Nanobody design against a RAMA domain-containing protein from Streptomycetaceae

Target sequence: MTVVIRVSLPNATVETKTVGDDIHIDIRVAEDGSDSATSTTPGGLAPMLERGDLVAGEELYWSRPRLGVKHLATVLPNGWLQFDGKAYRTPSGAAVAAAHTAADGWTAWRRSRDGVIIGSLRNQD

Starting nanobody (residues numbered sequentially along the chain): QVQLQESGGGSVQPGGSLTLSCAASGYTFSDYNMGWFRQAPGKENEGVAAIFNYGNLTTYADSVKGRFTISRDNAKDTVYLRMNSLKPEDTAIYYCASTKNNPMNKYRMDYWGQGTQVTVSS

This is the structural model for those sequences.
Amino acid sequence: MTVVIRVSLPNATVETKTVGDDIHIDIRVAEDGSDSATSTTPGGLAPMLERGDLVAGEELYWSRPRLGVKHLATVLPNGWLQFDGKAYRTPSGAAVAAAHTAADGWTAWRRSRDGVIIGSLRNQD
Amino acid sequence: QVQLQESGGGSVQPGGSLTLSCAASGYTFSDYNMGWFRQAPGKENEGVAAIFNYGNLTTYADSVKGRFTISRDNAKDTVYLRMNSLKPEDTAIYYCASTKNNPMNKYRMDYWGQGTQVTVSS
């Protein structure tokens, strides 16, 4: 009997070892959203692209009126988010880069065409 | 003194192919996303294809998907548009443009080329 396990994770390394009667699978994923130009890892926006809730090349914005700034980002075809010329696997990675501190990108970024918070597209239509 | 200069336009029969080039100078080309836009007579300027400076990721208008291919060569500061299976409705002036923002949004472009004519006629 053959068991096949397929792993589709960004920048993941997979190790397998037998420990007693168990098989341990250790999957390690890079935490930094910034990545190389050749990454094939789907970004956090990929499900929204597949459903058509976001369009590749589409603009997102984050208005911070108290600071007098409006950040702009672009949805990449692989579901990453481009901000200030760099790509981030998740909206939170881009938000942290924009804010230079902890930030939740799923509540920060809005779709420019209608102002919808992108977090609302994630698990709730 | 940023300059974007298109070349490679011309006339071709339906089903033919052309490759457009856009040579950039006067700025750091590798920092910018690049887009090709077109304007047919009596029509709005529309985004055709874009290539991001990250990962050379690309996006296309639905009307050209599968027929057009955008690429870039950062060593030569040049972006290309290979157009296959050309149709009369592809007849337009084609412009290259660059931006650090959304490369499919004509209102977000920082720099524009002068354009090159592509004519597809039976």
């Amino acid at each position: 009997m053959t068991v096949v396990i397929r792993v589709s994770l960004p920048n993941a390394t997979v190790e397998t070892k037998t420990v007693g009667d168990d098989i341990h699978i250790d999957i390690r994923v890079a935490e930094d959203g910034s990545d190389s130009a050749t990454s094939t890892t789907p970004g956090g926006l990929a499900p929204m692209l597949e459903r058509g809730d976001l369009v590749a090349g589409e603009e997102l914005y984050w208005s911070r009126p108290r600071l007098g700034v409006k950040h702009l980002a672009t949805v990449l075809p692989n579901g990453w988010l481009q901000f200030d010329g760099k790509a981030y696997r998740t909206p939170s990675g881009a938000a942290v880069a924009a804010a230079h501190t902890a930030a939740d990108g799923w509540t920060a970024w809005r779709r420019s065409r209608d102002g919808v918070i992108i977090g609302s597209l994630r698990n709730q239509d | 003194q940023v300059q974007l200069q298109e070349s490679g336009g011309g006339s071709v029969q339906p089903g033919g192919s052309l490759t457009l080039s856009c040579a950039a100078s006067g700025y750091t080309f590798s920092d910018y996303n690049m887009g090709w836009f077109r304007q047919a007579p009596g029509k709005e300027n529309e985004g055709v294809a874009a290539i991001f400076n990250y990962g050379n990721l690309t996006t296309y208008a639905d009307s050209v998907k599968g027929r057009f291919t955008i690429s870039r060569d950062n060593a030569k500061d040049t972006v290309y548009l290979r157009m296959n299976s050309l149709k009369p409705e592809d007849t337009a002036i084609y412009y290259c443009a660059s931006t650090k923002n959304n490369p499919m949004n004509k209102y977000r472009m920082d720099y524009w080329g002068q354009g090159t004519q592509v004519t597809v006629s039976s």

The structures and binding outcomes described here are all computed predictions, not experimental measurements.

The first step, N53Q + N102Y, was disfavored by the calculation. In the starting design, the binder's Asn53 in CDR2 hydrogen-bonded to target Gln82, and Asn102 in CDR3 to the backbone of target Gly57. The variant could not be placed reliably on the target. Longer side chains may have disturbed these short polar links, though neither swap could be blamed individually.

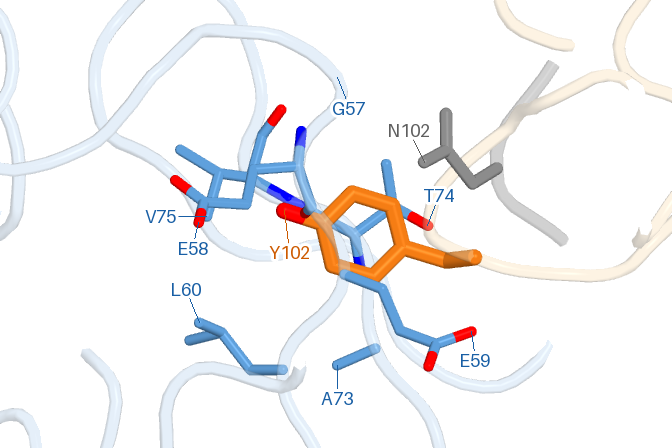
N102Y laid onto the earlier pose near target Gly57, Glu59 and Thr74, with the old side chain gray, the new one orange and target residues blue. In every panel, a dashed line is a polar contact in that particular model; a bond that most other predictions lack is treated as absent in the text.

With Y54D + N101K, predicted affinity decreased. The binder's Tyr54 had rested on target Leu76 and Ala87, and Asn101 on target Leu72. Both swaps brought charge to nonpolar surface, a plausible penalty, but the modelled complex was too uncertain to show new contacts.

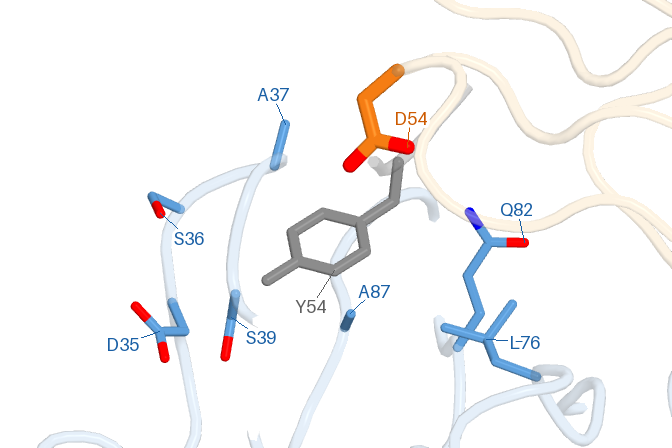
Y54D laid onto the earlier pose near target Leu76, Gln82 and Ala87.

N53L alone made the nanobody less likely to bind, by the model. Leucine is close to asparagine in size but has no amide to hydrogen-bond with target Gln82. No dependable pose emerged, which suggested that this polar link helped to position CDR2.

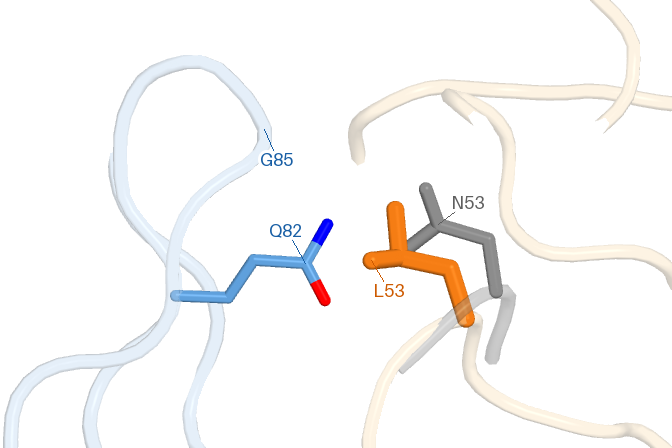
N53L beside target Gln82 and Gly85.

G55Q + R108G left computed binding about level, and the starting design remained the baseline. The binder's Gly55 had only grazed target Ala37, and Gln55 did little more at target Thr38, Ser39 and Asn78. Removing Arg108 from CDR3 cost a salt bridge with target Glu59 and packing on target Leu72. Either those contacts mattered little or the glutamine offset their loss.

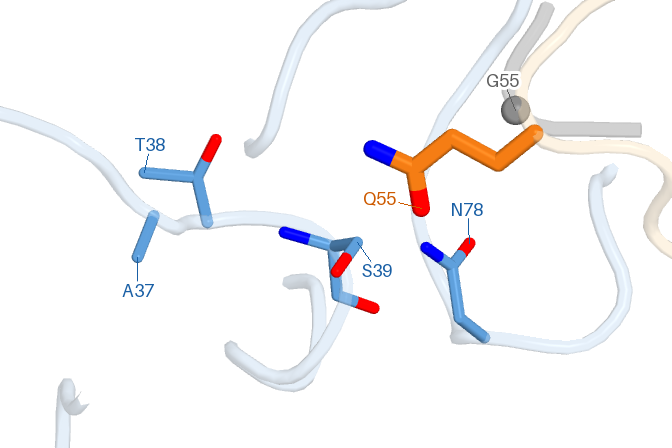
G55Q near target Ala37, Thr38, Ser39 and Asn78.

The calculation favored L57M, which became the baseline. In CDR2, Met57 lay against the same target residues as leucine had: Leu76, Pro77 and Asn78. The contacts therefore did not explain the gain, although a longer, more flexible chain may have fitted this surface better.

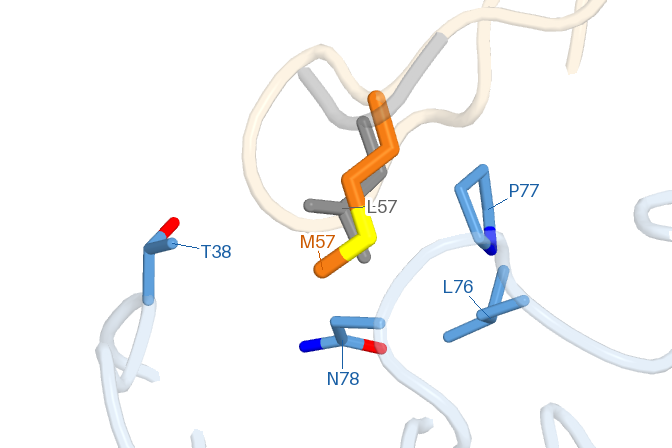
L57M against target Leu76, Pro77 and Asn78.

Predicted affinity was essentially unchanged by D110Q, and the swap was not kept. Neither aspartate nor glutamine at this CDR3 position held a lasting contact with the target. A hydrogen bond appeared elsewhere, from the binder's Tyr54 to the backbone of target Ser39, without evident benefit.

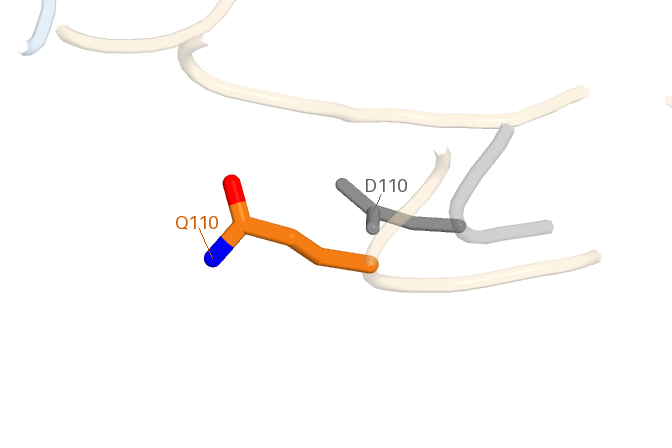
D110Q, with no target residue close enough to be drawn.

Computed binding went up with Y54F + G55E, and both swaps joined Met57 in the baseline. The binder's Phe54 kept the ring's contacts with target Leu76, Trp80 and Ala87, while giving up those tyrosine had made with Ser36 and Thr38. Where glycine had merely brushed target Thr38, Glu55 now packed against target Ser39 and hydrogen-bonded to it. The binder's Lys100 also settled against target Asp84. A nonpolar ring suits the hydrophobic patch and a carboxylate suits a serine hydroxyl, so either swap could have contributed.

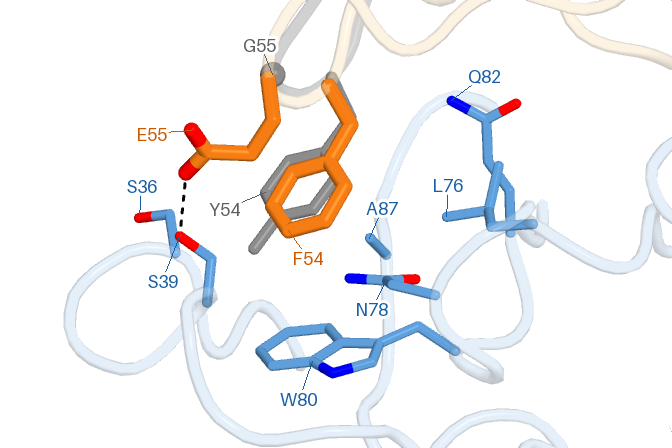
Y54F + G55E near target Ser39, Leu76, Trp80 and Ala87.

F52R + N102L was strongly disfavored by the calculation. The binder's Phe52 had covered target Thr74 and Leu76. Asn102 had bonded to the backbone of target Gly57, and had also packed on target Thr74 and bonded to it through its own main chain. The variant's placement was uncertain, perhaps because it put charge on a largely nonpolar surface while removing a hydrogen-bonding amide.

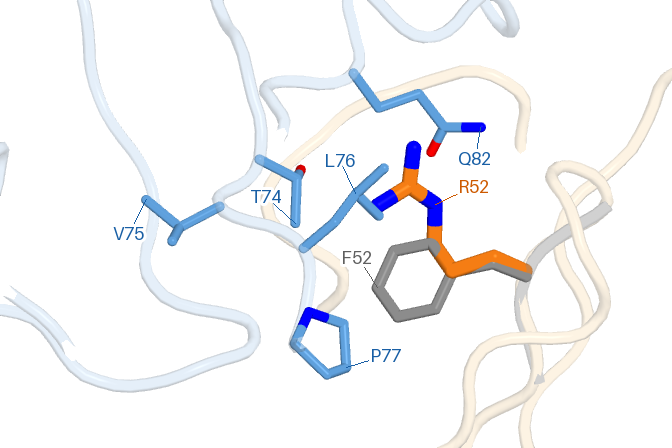
F52R laid onto the earlier pose near target Thr74, Leu76 and Pro77.

For N53D + F54L, predicted affinity fell sharply. The binder's Asn53 had been bonded to both target Gln82 and the backbone of Gly85, and aspartate, despite its similar shape, lacks a side-chain hydrogen-bond donor. Leucine offered less surface than Phe54 for target Leu76, Trp80 and Ala87. Without a trustworthy pose, both explanations remained conjecture.

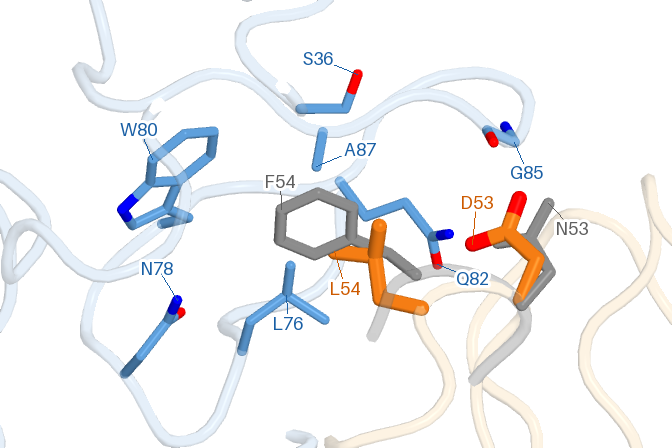
N53D + F54L laid onto the earlier pose near target Leu76, Trp80, Gln82, Gly85 and Ala87.

F52P + N105E was expected to hurt binding badly. Proline removed the binder's ring from target Thr74 and Leu76 and may have distorted CDR2. Asn105 in CDR3 had only skimmed target Glu59, but glutamate there could have brought like charges together. The model found no convincing arrangement for the complex.

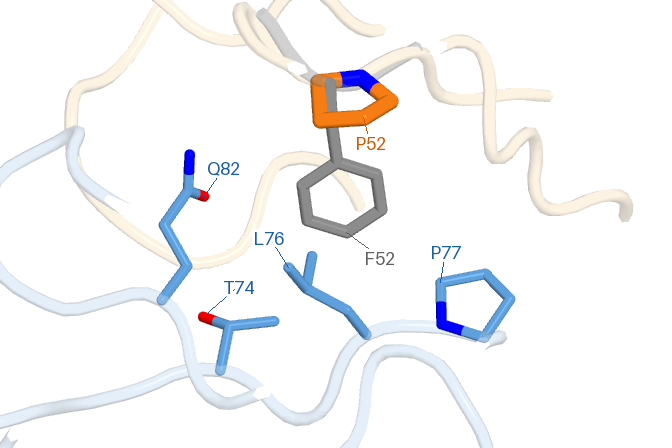
F52P laid onto the earlier pose near target Thr74, Leu76 and Pro77.

M57F + T59S raised predicted affinity substantially and was carried forward. In the baseline, the binder's Met57 had by now been touching only target Pro77 and Asn78, whereas Phe57 reached Leu76 as well. The binder's Thr59 had leaned on target Ala56, and the smaller serine made no consistent contact. In CDR3, Lys100 gained a salt bridge with target Asp84, while Asn102 stopped packing on target Thr74. A broad ring over the leucine and proline was an appealing explanation, but this step could not separate the two swaps.

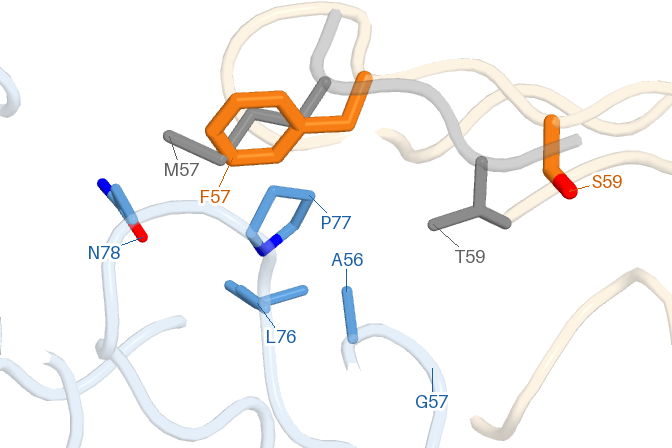
M57F + T59S near target Ala56, Leu76, Pro77 and Asn78.

By the model, N53T was far less likely to bind, and its position on the target was unresolved. Threonine is polar, but its short, branched side chain probably could not span target Gln82 and the Gly85 backbone as the binder's asparagine had. Together with the glutamine, leucine and aspartate variants, this pointed to a need for both the amide and its particular reach.

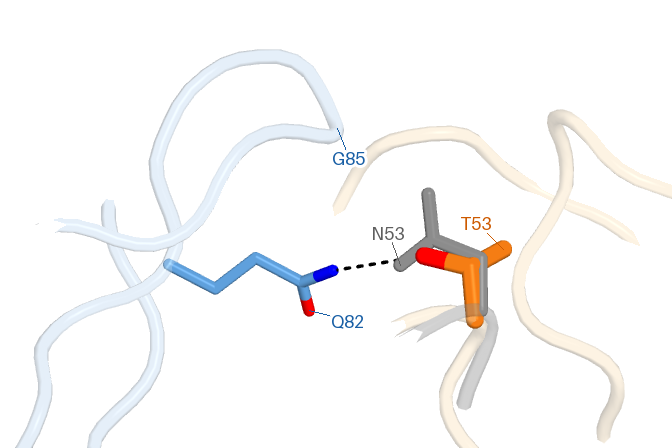
N53T beside target Gln82 and Gly85.

Computed binding went down steeply with K100H + N101Y. The binder's Lys100 had packed on target Asp84 and Gly85 and formed a salt bridge with Asp84. His100 still touched and hydrogen-bonded to Asp84, but lost the salt bridge and the Gly85 contact. Tyr101 sat on target Leu72 as asparagine had. The lost charge pair may have been responsible, though the bulkier tyrosine could not be ruled out.

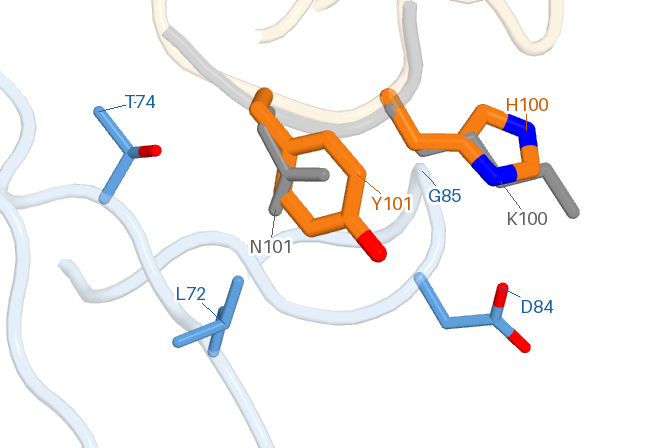
K100H + N101Y near target Leu72, Asp84 and Gly85.

F57L, a return to the starting residue, caused a large decrease in predicted affinity. The binder's Leu57 still met target Leu76 and Pro77 but no longer reached Asn78. Glu55 also lost its hydrogen bond to target Ser39, and renewed packing of Asn102 on target Thr74 did not compensate. This single swap isolated the advantage of phenylalanine over leucine, which plausibly came from covering more of the target loop and steadying the rest of CDR2.

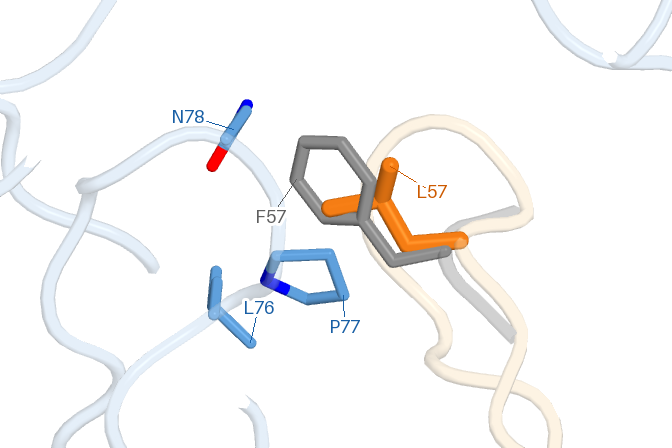
F57L near target Leu76, Pro77 and Asn78, with the old binder laid onto the new pose.

The calculation heavily disfavored F52N + F57Y. Asparagine replaced the binder's ring over target Thr74 and Leu76 with a small polar group, and tyrosine added a hydroxyl to the ring over target Leu76, Pro77 and Asn78. No reliable pose was obtained, so whether Tyr57 alone would be tolerated stayed open.

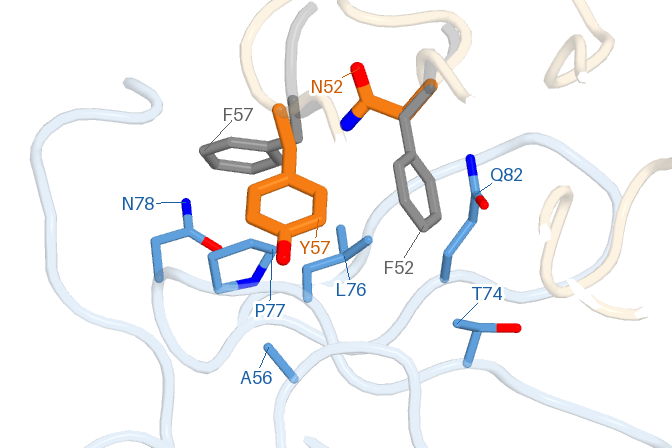
F52N + F57Y laid onto the earlier pose near target Thr74, Leu76, Pro77 and Asn78.

F52L + E55Y was also expected to hurt considerably. Leucine kept the binder's position 52 hydrophobic but offered less surface for target Thr74 and Leu76, while tyrosine displaced the carboxylate bonded to target Ser39. Again the complex was poorly defined. Every replacement of Phe52 had fared much worse, consistent with a need for the ring, but each had come with a second swap.

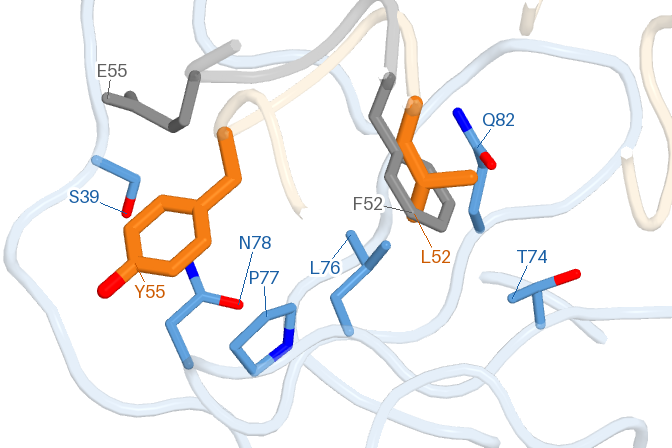
F52L + E55Y near target Ser39, Thr74, Leu76 and Pro77.

The best design carried Y54F + G55E + L57F + T59S, all in CDR2. It had a confidently modelled interface and was predicted to bind far better than the start.

Final nanobody: QVQLQESGGGSVQPGGSLTLSCAASGYTFSDYNMGWFRQAPGKENEGVAAIFNFENFTSYADSVKGRFTISRDNAKDTVYLRMNSLKPEDTAIYYCASTKNNPMNKYRMDYWGQGTQVTVSS

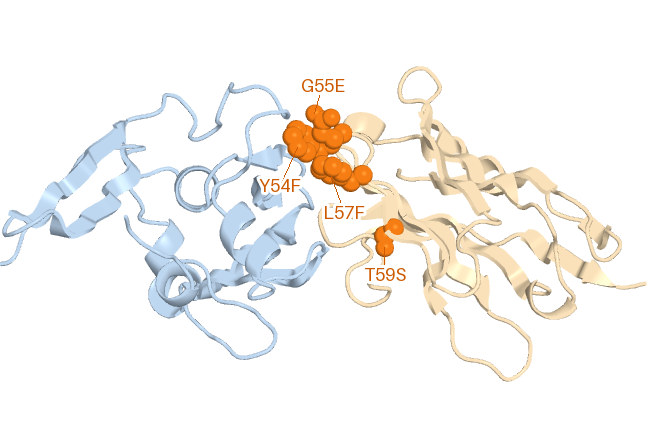
The whole final complex, with the target pale blue, the binder pale orange and side chains that differ from the start as orange spheres.

For this target, the predictions favored a cluster of nonpolar rings around its Leu76: binder Phe52 toward Thr74, Phe54 toward Trp80 and Ala87, and Phe57 toward Pro77 and Asn78. Beside these they favored asparagine at binder position 53, bridging target Gln82 and the Gly85 backbone. Single swaps gave the clearest support for Phe57 and Asn53.

Around that core, the favored design paired binder Glu55 with target Ser39, the positive Lys100 with target Asp84, and the compact amide of Asn102 with the target's Gly57 backbone. Binder Asn33 also bonded to target Gln82 but was never varied, and Asn101 rested on target Leu72. Binder Arg108 looked less essential, perhaps because its salt bridge with target Glu59 came with the like charge of target Lys70 nearby, and position 110 made little difference. The predictions argued against replacing Asn53 or shrinking Phe57 and, on evidence from paired swaps, against smaller or charged side chains at binder positions 52 and 54, losing the charge at 100, or bulkier residues at 101 and 102.